# Fitting an antibody Fv to an excisionase-family DNA-binding domain

The target is a bacterial DNA-binding domain of the excisionase family, possibly one part of a larger protein.

Target sequence: MDKEYQREDEIMTISEVAKYLKISEVTTYKFVQEGKIQGFKVGRHWRVKRSDLVEFIEKQRRVEPT

Starting antibody Fv: VH: EVQLQQSGAELVRPGALVKLSCKASGFSITDYSMHWVKQRPEQGLEWIGRIFAEDNSLIYDPKFQGKASITADTSSNTAYLQLSSLTSEDTAVYYCARLYSPGDEYKFDYWGQGTSVTVSS VL: DIQMTQSPASLSVSVGETVTITCRASENIDDELAWYQQKQGKSPQLLVYAASNLADGVPSRFSGSGSGTQYSLKINSLQSEDFGNYYCQHVSLFEPLTFGGGTKLEIK

The target's site spans a helical face, including Glu25, Val26, Thr27, Tyr29 and Lys30, and a basic stretch of strand and loop from Lys41 to Arg47. Its Thr13, Ser15 and Ser24 also belong to the site.

All structures and binding effects here are model predictions, and experiments might show otherwise. Binder residues are marked VH or VL, and unmarked residues are the target's. Numbering is sequential along each chain. Each round mutates the best design so far, called the reference. The first reference is the starting Fv, which cannot be placed reliably on the target.

## 1. VH P102S + VL F94E

Is the VH P102S + VL F94E variant predicted to outperform the reference at binding?

Yes, by a wide margin, and it becomes the reference. A credible complex appears, with VL Glu94 in CDR-L3 resting against target Tyr29, while VH Ser102 in CDR-H3 only grazes Ser15 and Glu25. Removing proline may let the loop change shape, and glutamate may suit the site's basic stretch, but neither mutation can be credited alone.

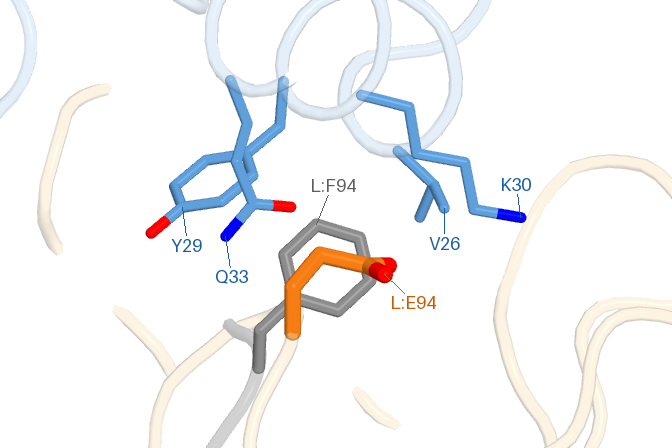
VL F94E near target Val26, Tyr29, Lys30 and Gln33, with the old side chain gray, the new one orange and target residues blue. Here and below, any dashes link polar atoms that lie close in one sampled model; the text counts only contacts that most of the models share.

## 2. VH D104S

Can you assess whether VH D104S makes a better or a worse predicted binder?

A far worse one. In the reference, VH Asp104 of CDR-H3 lies against target His45 and forms a salt bridge with Arg47. With serine, the Fv has no dependable placement, probably because a short, neutral side chain cannot replace that charge pair.

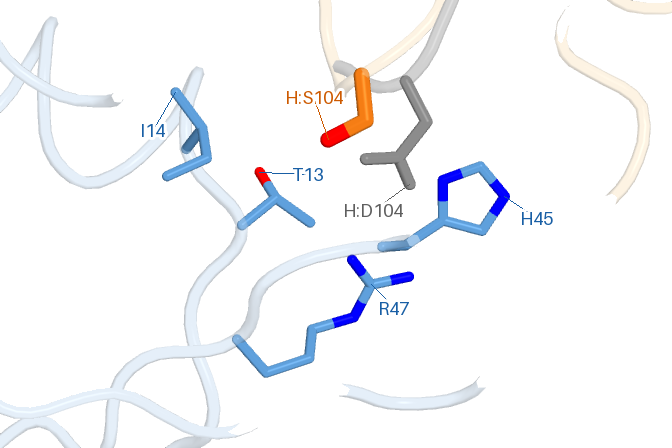
VH D104S beside target Thr13, Ile14, His45 and Arg47.

## 3. VH S101R

Weaker or stronger in prediction: the binder with VH S101R?

Much weaker. VH Ser101 in CDR-H3 hydrogen-bonds to target Glu25, whereas the arginine variant yields no trustworthy complex. Arginine looks like a natural partner for glutamate, but it may be too long for a space where serine already reaches.

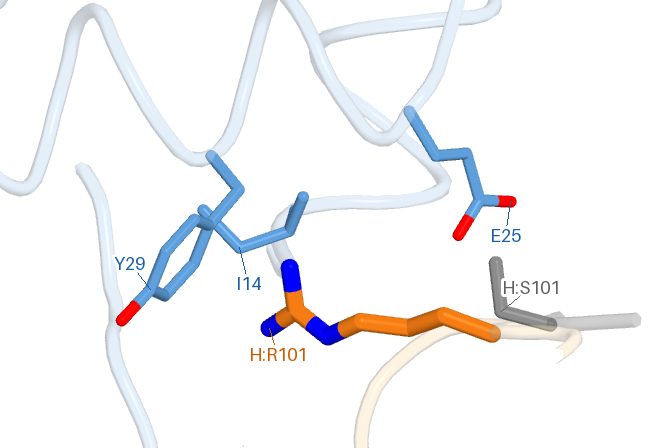
VH S101R with target Ile14, Glu25 and Tyr29.

## 4. VH S101D + VH S102T

If the VH S101D + VH S102T variant were built, would we expect it to beat the reference at binding?

Probably not; it is predicted to fall far short. The reference's bond from VH Ser101 to target Glu25, and the faint contacts of VH Ser102, give way to an uncertain binding mode. Aspartate may repel Glu25, or branched threonine may strain the loop; this round cannot separate them.

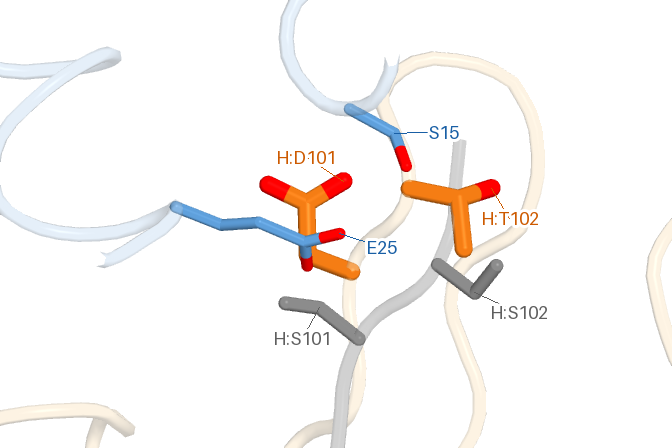
VH S101D + VH S102T near target Ser15 and Glu25.

## 5. VH G103N + VL L93F

Say we introduce VH G103N + VL L93F. Gain, loss or no real change in predicted binding?

A gain, and both mutations join the reference. VH Gly103 in CDR-H3 only skims target Ser15 and Glu25, while asparagine hydrogen-bonds to Thr13 and, through its backbone, to Ser15. VL Phe93 in CDR-L3 keeps leucine's contacts with Val26 and Tyr29 and extends to Glu25.

Elsewhere, VH Asp31 now meets Ser24, and VH Phe52 meets Tyr29 and Lys30. Both the polar bonds and the broader aromatic surface plausibly help, though their shares are unknown.

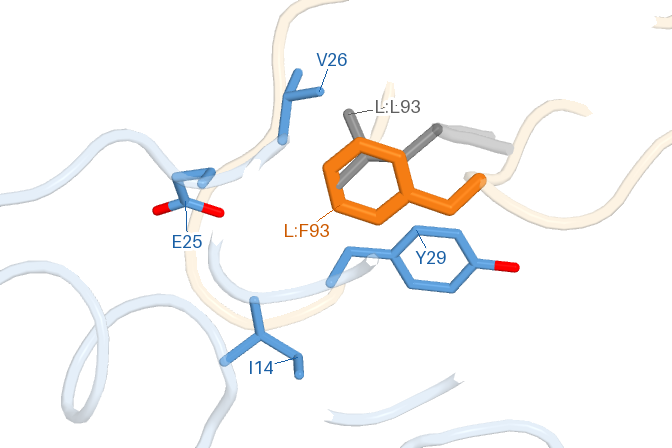
VL L93F among target Ile14, Glu25, Val26 and Tyr29.

## 6. VH D104A

Does the VH D104A variant outperform the reference in modelled binding?

No, it underperforms badly. Alanine removes the carboxylate that pairs with target Arg47 and offers less surface to His45, and no reliable complex emerges. Together with serine's result, this suggests that merely being small is insufficient here.

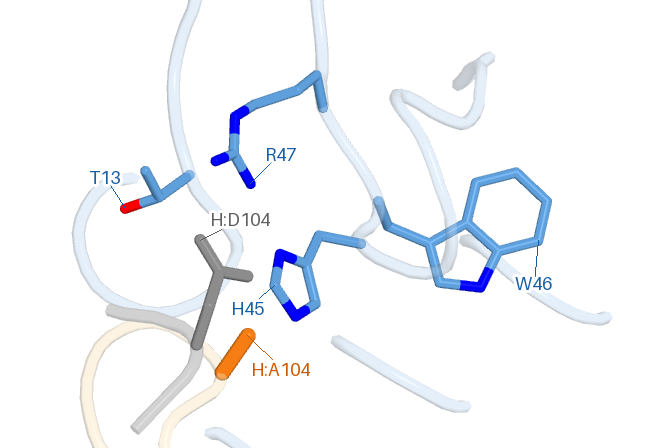
VH D104A beside target Thr13, His45, Trp46 and Arg47.

## 7. VH D55N + VL D30L

Would you expect VH D55N + VL D30L to give a better or a worse binder?

A much worse binder is predicted. VH Asp55 in CDR-H2 forms a salt bridge with target Lys30, which asparagine hardly reaches. VL Asp30 in CDR-L1 hydrogen-bonds to the backbone of Arg44 and, through its own backbone, to His45. Leucine sits against Gly43 and Arg44 without either bond.

VH Asp31 also loses its packing against Ser24, as does VL Glu94 against Tyr29. Lost polar pairing at either mutated position could explain the decline.

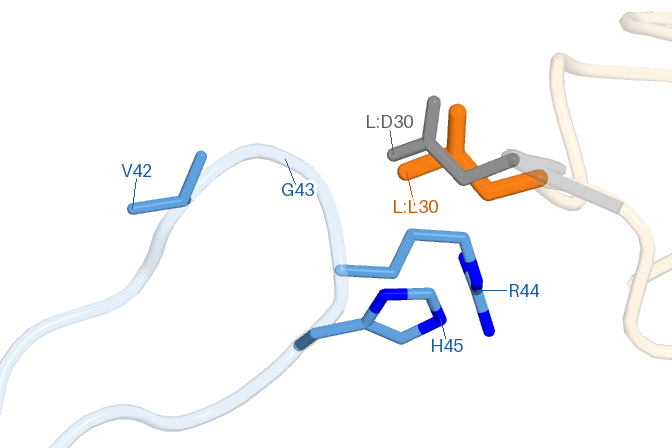
VL D30L along target Val42, Gly43, Arg44 and His45.

## 8. VH E54K + VL D30F

Is predicted binding weaker or stronger with VH E54K + VL D30F?

Far weaker. VH Glu54 in CDR-H2 lies against target Thr27 and hydrogen-bonds to it, while lysine only brushes it. VL Phe30 covers Gly43 and Arg44 but gives up aspartate's hydrogen bonds. VH Phe52 shifts from Tyr29 to Thr27, and VL Glu94 no longer rests on Tyr29.

Nonpolar bulk seems a poor substitute for VL Asp30, although both replacements come with a second mutation.

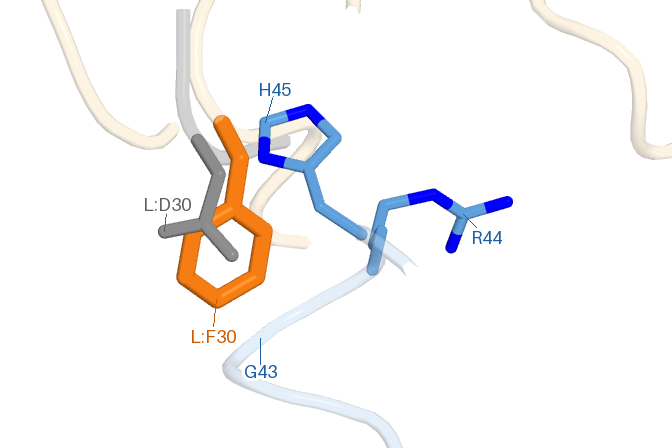
VL D30F next to target Gly43, Arg44 and His45.

## 9. VH D55N + VL F93W

Assuming VH D55N + VL F93W were made, would it be expected to bind better than the reference?

Probably not; it is predicted to fall short. VL Trp93 touches target Glu25, Val26 and Tyr29, just as phenylalanine does. VH Asn55 again forfeits the Lys30 salt bridge, VH Ser57 loses its hydrogen bond to that lysine, and VH Glu54 its packing against Thr27.

This hints that the charge on VH Asp55 is worth keeping despite nearby target Glu34, though tryptophan's bulk may also contribute.

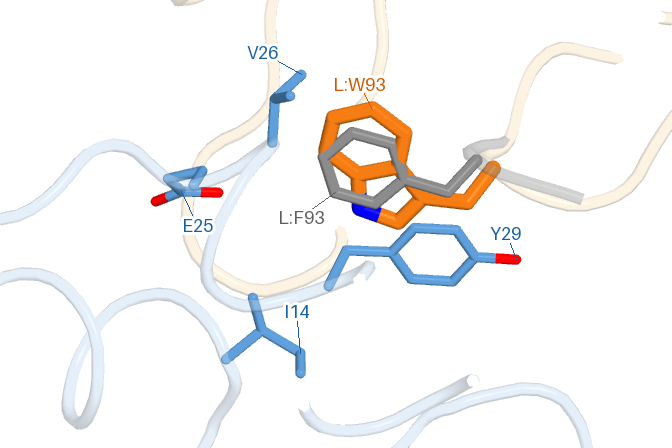
VL F93W among target Ile14, Glu25, Val26 and Tyr29.

## 10. VL E94I

Suppose we engineer in VL E94I. Does computed binding show a gain, a loss or no real change?

A large loss. In the current reference, VL Glu94 leans on target Tyr29, forms a salt bridge with Lys41 and hydrogen-bonds to Trp46. Isoleucine makes only glancing contact with Tyr29, Lys41 and Arg44. Packing also disappears between VH Asp31 and Ser24, VH Phe52 and Tyr29, and VH Glu54 and Thr27. Since this mutation stands alone, the carboxylate likely helps seat the whole Fv.

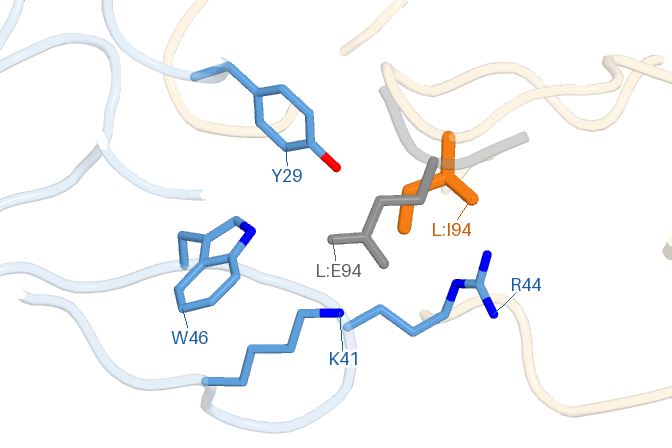
VL E94I with target Tyr29, Lys41, Arg44 and Trp46.

## 11. VH F52L + VL F93I

Is VH F52L + VL F93I predicted to outperform the reference at binding?

No, it underperforms. VH Phe52 in CDR-H2 spans target Val26, Tyr29 and Lys30, and leucine lets go of Tyr29. VL Ile93 retains Tyr29 but loses Glu25 and Val26. The smaller side chains probably cover this helix less well than rings do, though either mutation could dominate.

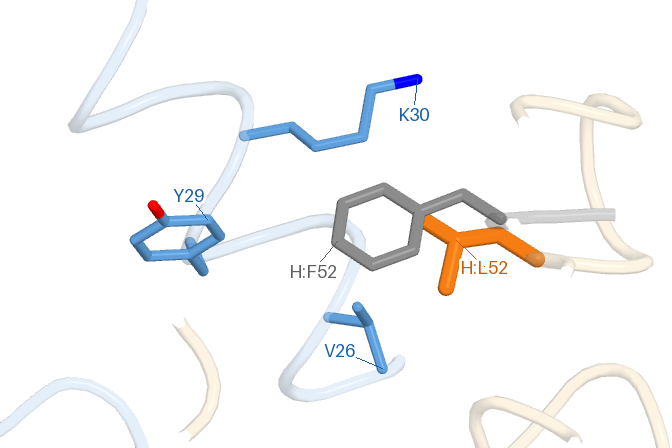
VH F52L beside target Val26, Tyr29 and Lys30.

## 12. VL S92Y

Can you judge whether VL S92Y makes the modelled binder better or worse?

Far worse. Serine and tyrosine at this CDR-L3 position both make only marginal contact with target Arg44, so the local contacts explain little. However, VL Glu27 loses its salt bridge to Arg44, suggesting that the large ring disturbs a neighbouring charge pair.

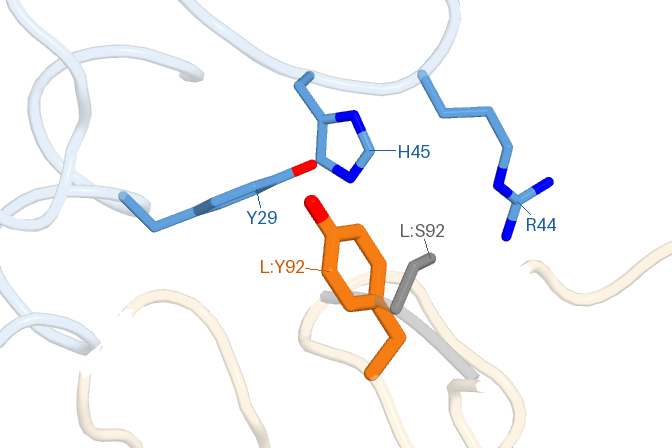
VL S92Y near target Tyr29, Arg44 and His45.

## 13. VH D104W

Weaker or stronger, as computed: the binder with VH D104W?

Much weaker. With tryptophan replacing the aspartate that engages target His45 and Arg47, the Fv's position becomes uncertain. Aromatic rings can stack against histidine and arginine, yet large and small neutral residues fare poorly alike here, pointing to the missing charge.

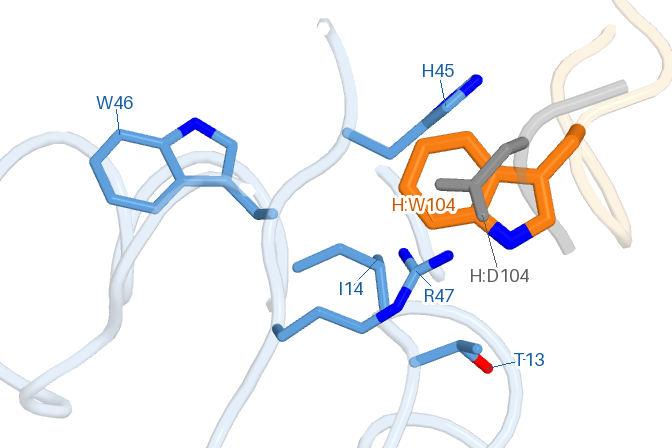
VH D104W with target Thr13, Ile14, His45, Trp46 and Arg47.

## 14. VH D55E + VH D104N

Were VH D55E + VH D104N built, should we expect it to beat the reference at binding?

Probably not; it is predicted to trail far behind. The reference's aspartates pair with target Lys30 and Arg47, respectively, but this variant has no convincing placement. VH Glu55 keeps the charge and adds length, while VH Asn104 keeps the size and drops the charge. Earlier rounds make the latter the likelier cause, without clearing the former.

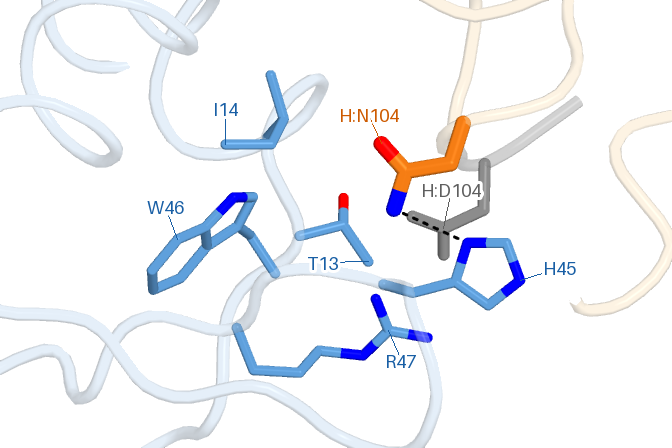
VH D104N near target Thr13, Ile14, His45, Trp46 and Arg47.

## 15. VH D31N

Say we put VH D31N into the binder. Gain, loss or no real change in predicted binding?

No real change, so the reference keeps aspartate. Either side chain at this CDR-H1 position rests against target Ser24. With no salt bridge at stake, the charge appears dispensable.

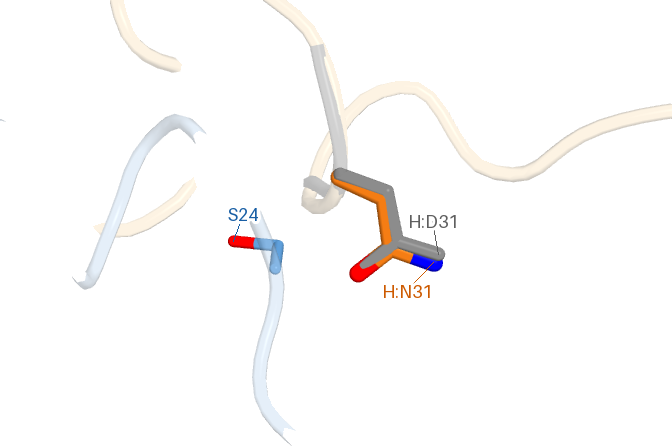
VH D31N beside target Ser24.

## 16. VH S33F

Does the VH S33F variant outperform the reference in predicted binding?

Yes, it does, and it becomes the reference. VH Ser33 in CDR-H1 scarcely reaches target Val26, whereas phenylalanine settles against Val26 and Tyr29. VH Phe52 trades Tyr29 for Thr27, and VH Glu54 loses its packing against Thr27 but keeps the hydrogen bond. The new ring probably fills unused space over a nonpolar patch.

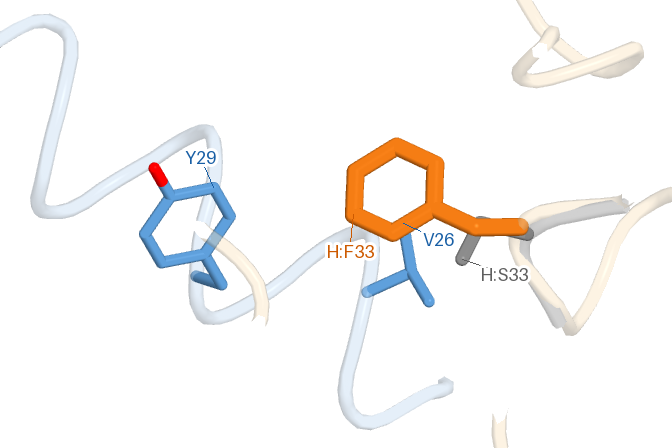
VH S33F next to target Val26 and Tyr29.

## What this target wants from a binder

The best design carries VH S33F + VH P102S + VH G103N + VL L93F + VL F94E. It is predicted to bind far better than the start, with a confidently modelled interface.

Final sequence: VH: EVQLQQSGAELVRPGALVKLSCKASGFSITDYFMHWVKQRPEQGLEWIGRIFAEDNSLIYDPKFQGKASITADTSSNTAYLQLSSLTSEDTAVYYCARLYSSNDEYKFDYWGQGTSVTVSS VL: DIQMTQSPASLSVSVGETVTITCRASENIDDELAWYQQKQGKSPQLLVYAASNLADGVPSRFSGSGSGTQYSLKINSLQSEDFGNYYCQHVSFEEPLTFGGGTKLEIK

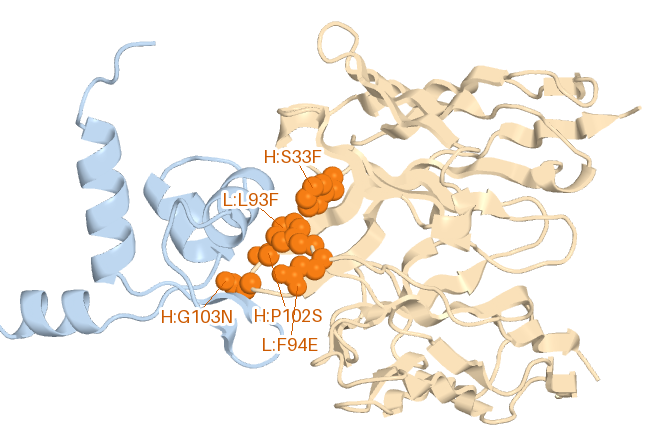
The whole final complex, with the target pale blue, the binder pale orange and side chains that differ from the start as orange spheres.

The predictions favor acidic side chains facing the target's basic residues. Single mutations give the clearest support for VH Asp104 opposite Arg47 and VL Glu94 opposite Lys41 and Trp46. VH Asp55 pairs with Lys30, while VL Glu27, VL Asp30 and VL Glu32 gather around Arg44.

Over the helix bearing Val26 and Tyr29, they favor aromatic rings: VH Phe33, VH Phe52 and VL Phe93. Around these, polar side chains supply hydrogen bonds, from VH Ser101 to Glu25, VH Asn103 to Thr13, VH Glu54 to Thr27 and VH Ser57 to Lys30.

The predictions argue against neutralizing paired acids and against long or bulky replacements for VH Ser101 and VL Ser92. Less certainly, they disfavor hydrophobic substitutes for VL Asp30 and smaller side chains in place of the rings. Added bulk is favored where it meets open nonpolar surface and leaves the charge pairs intact.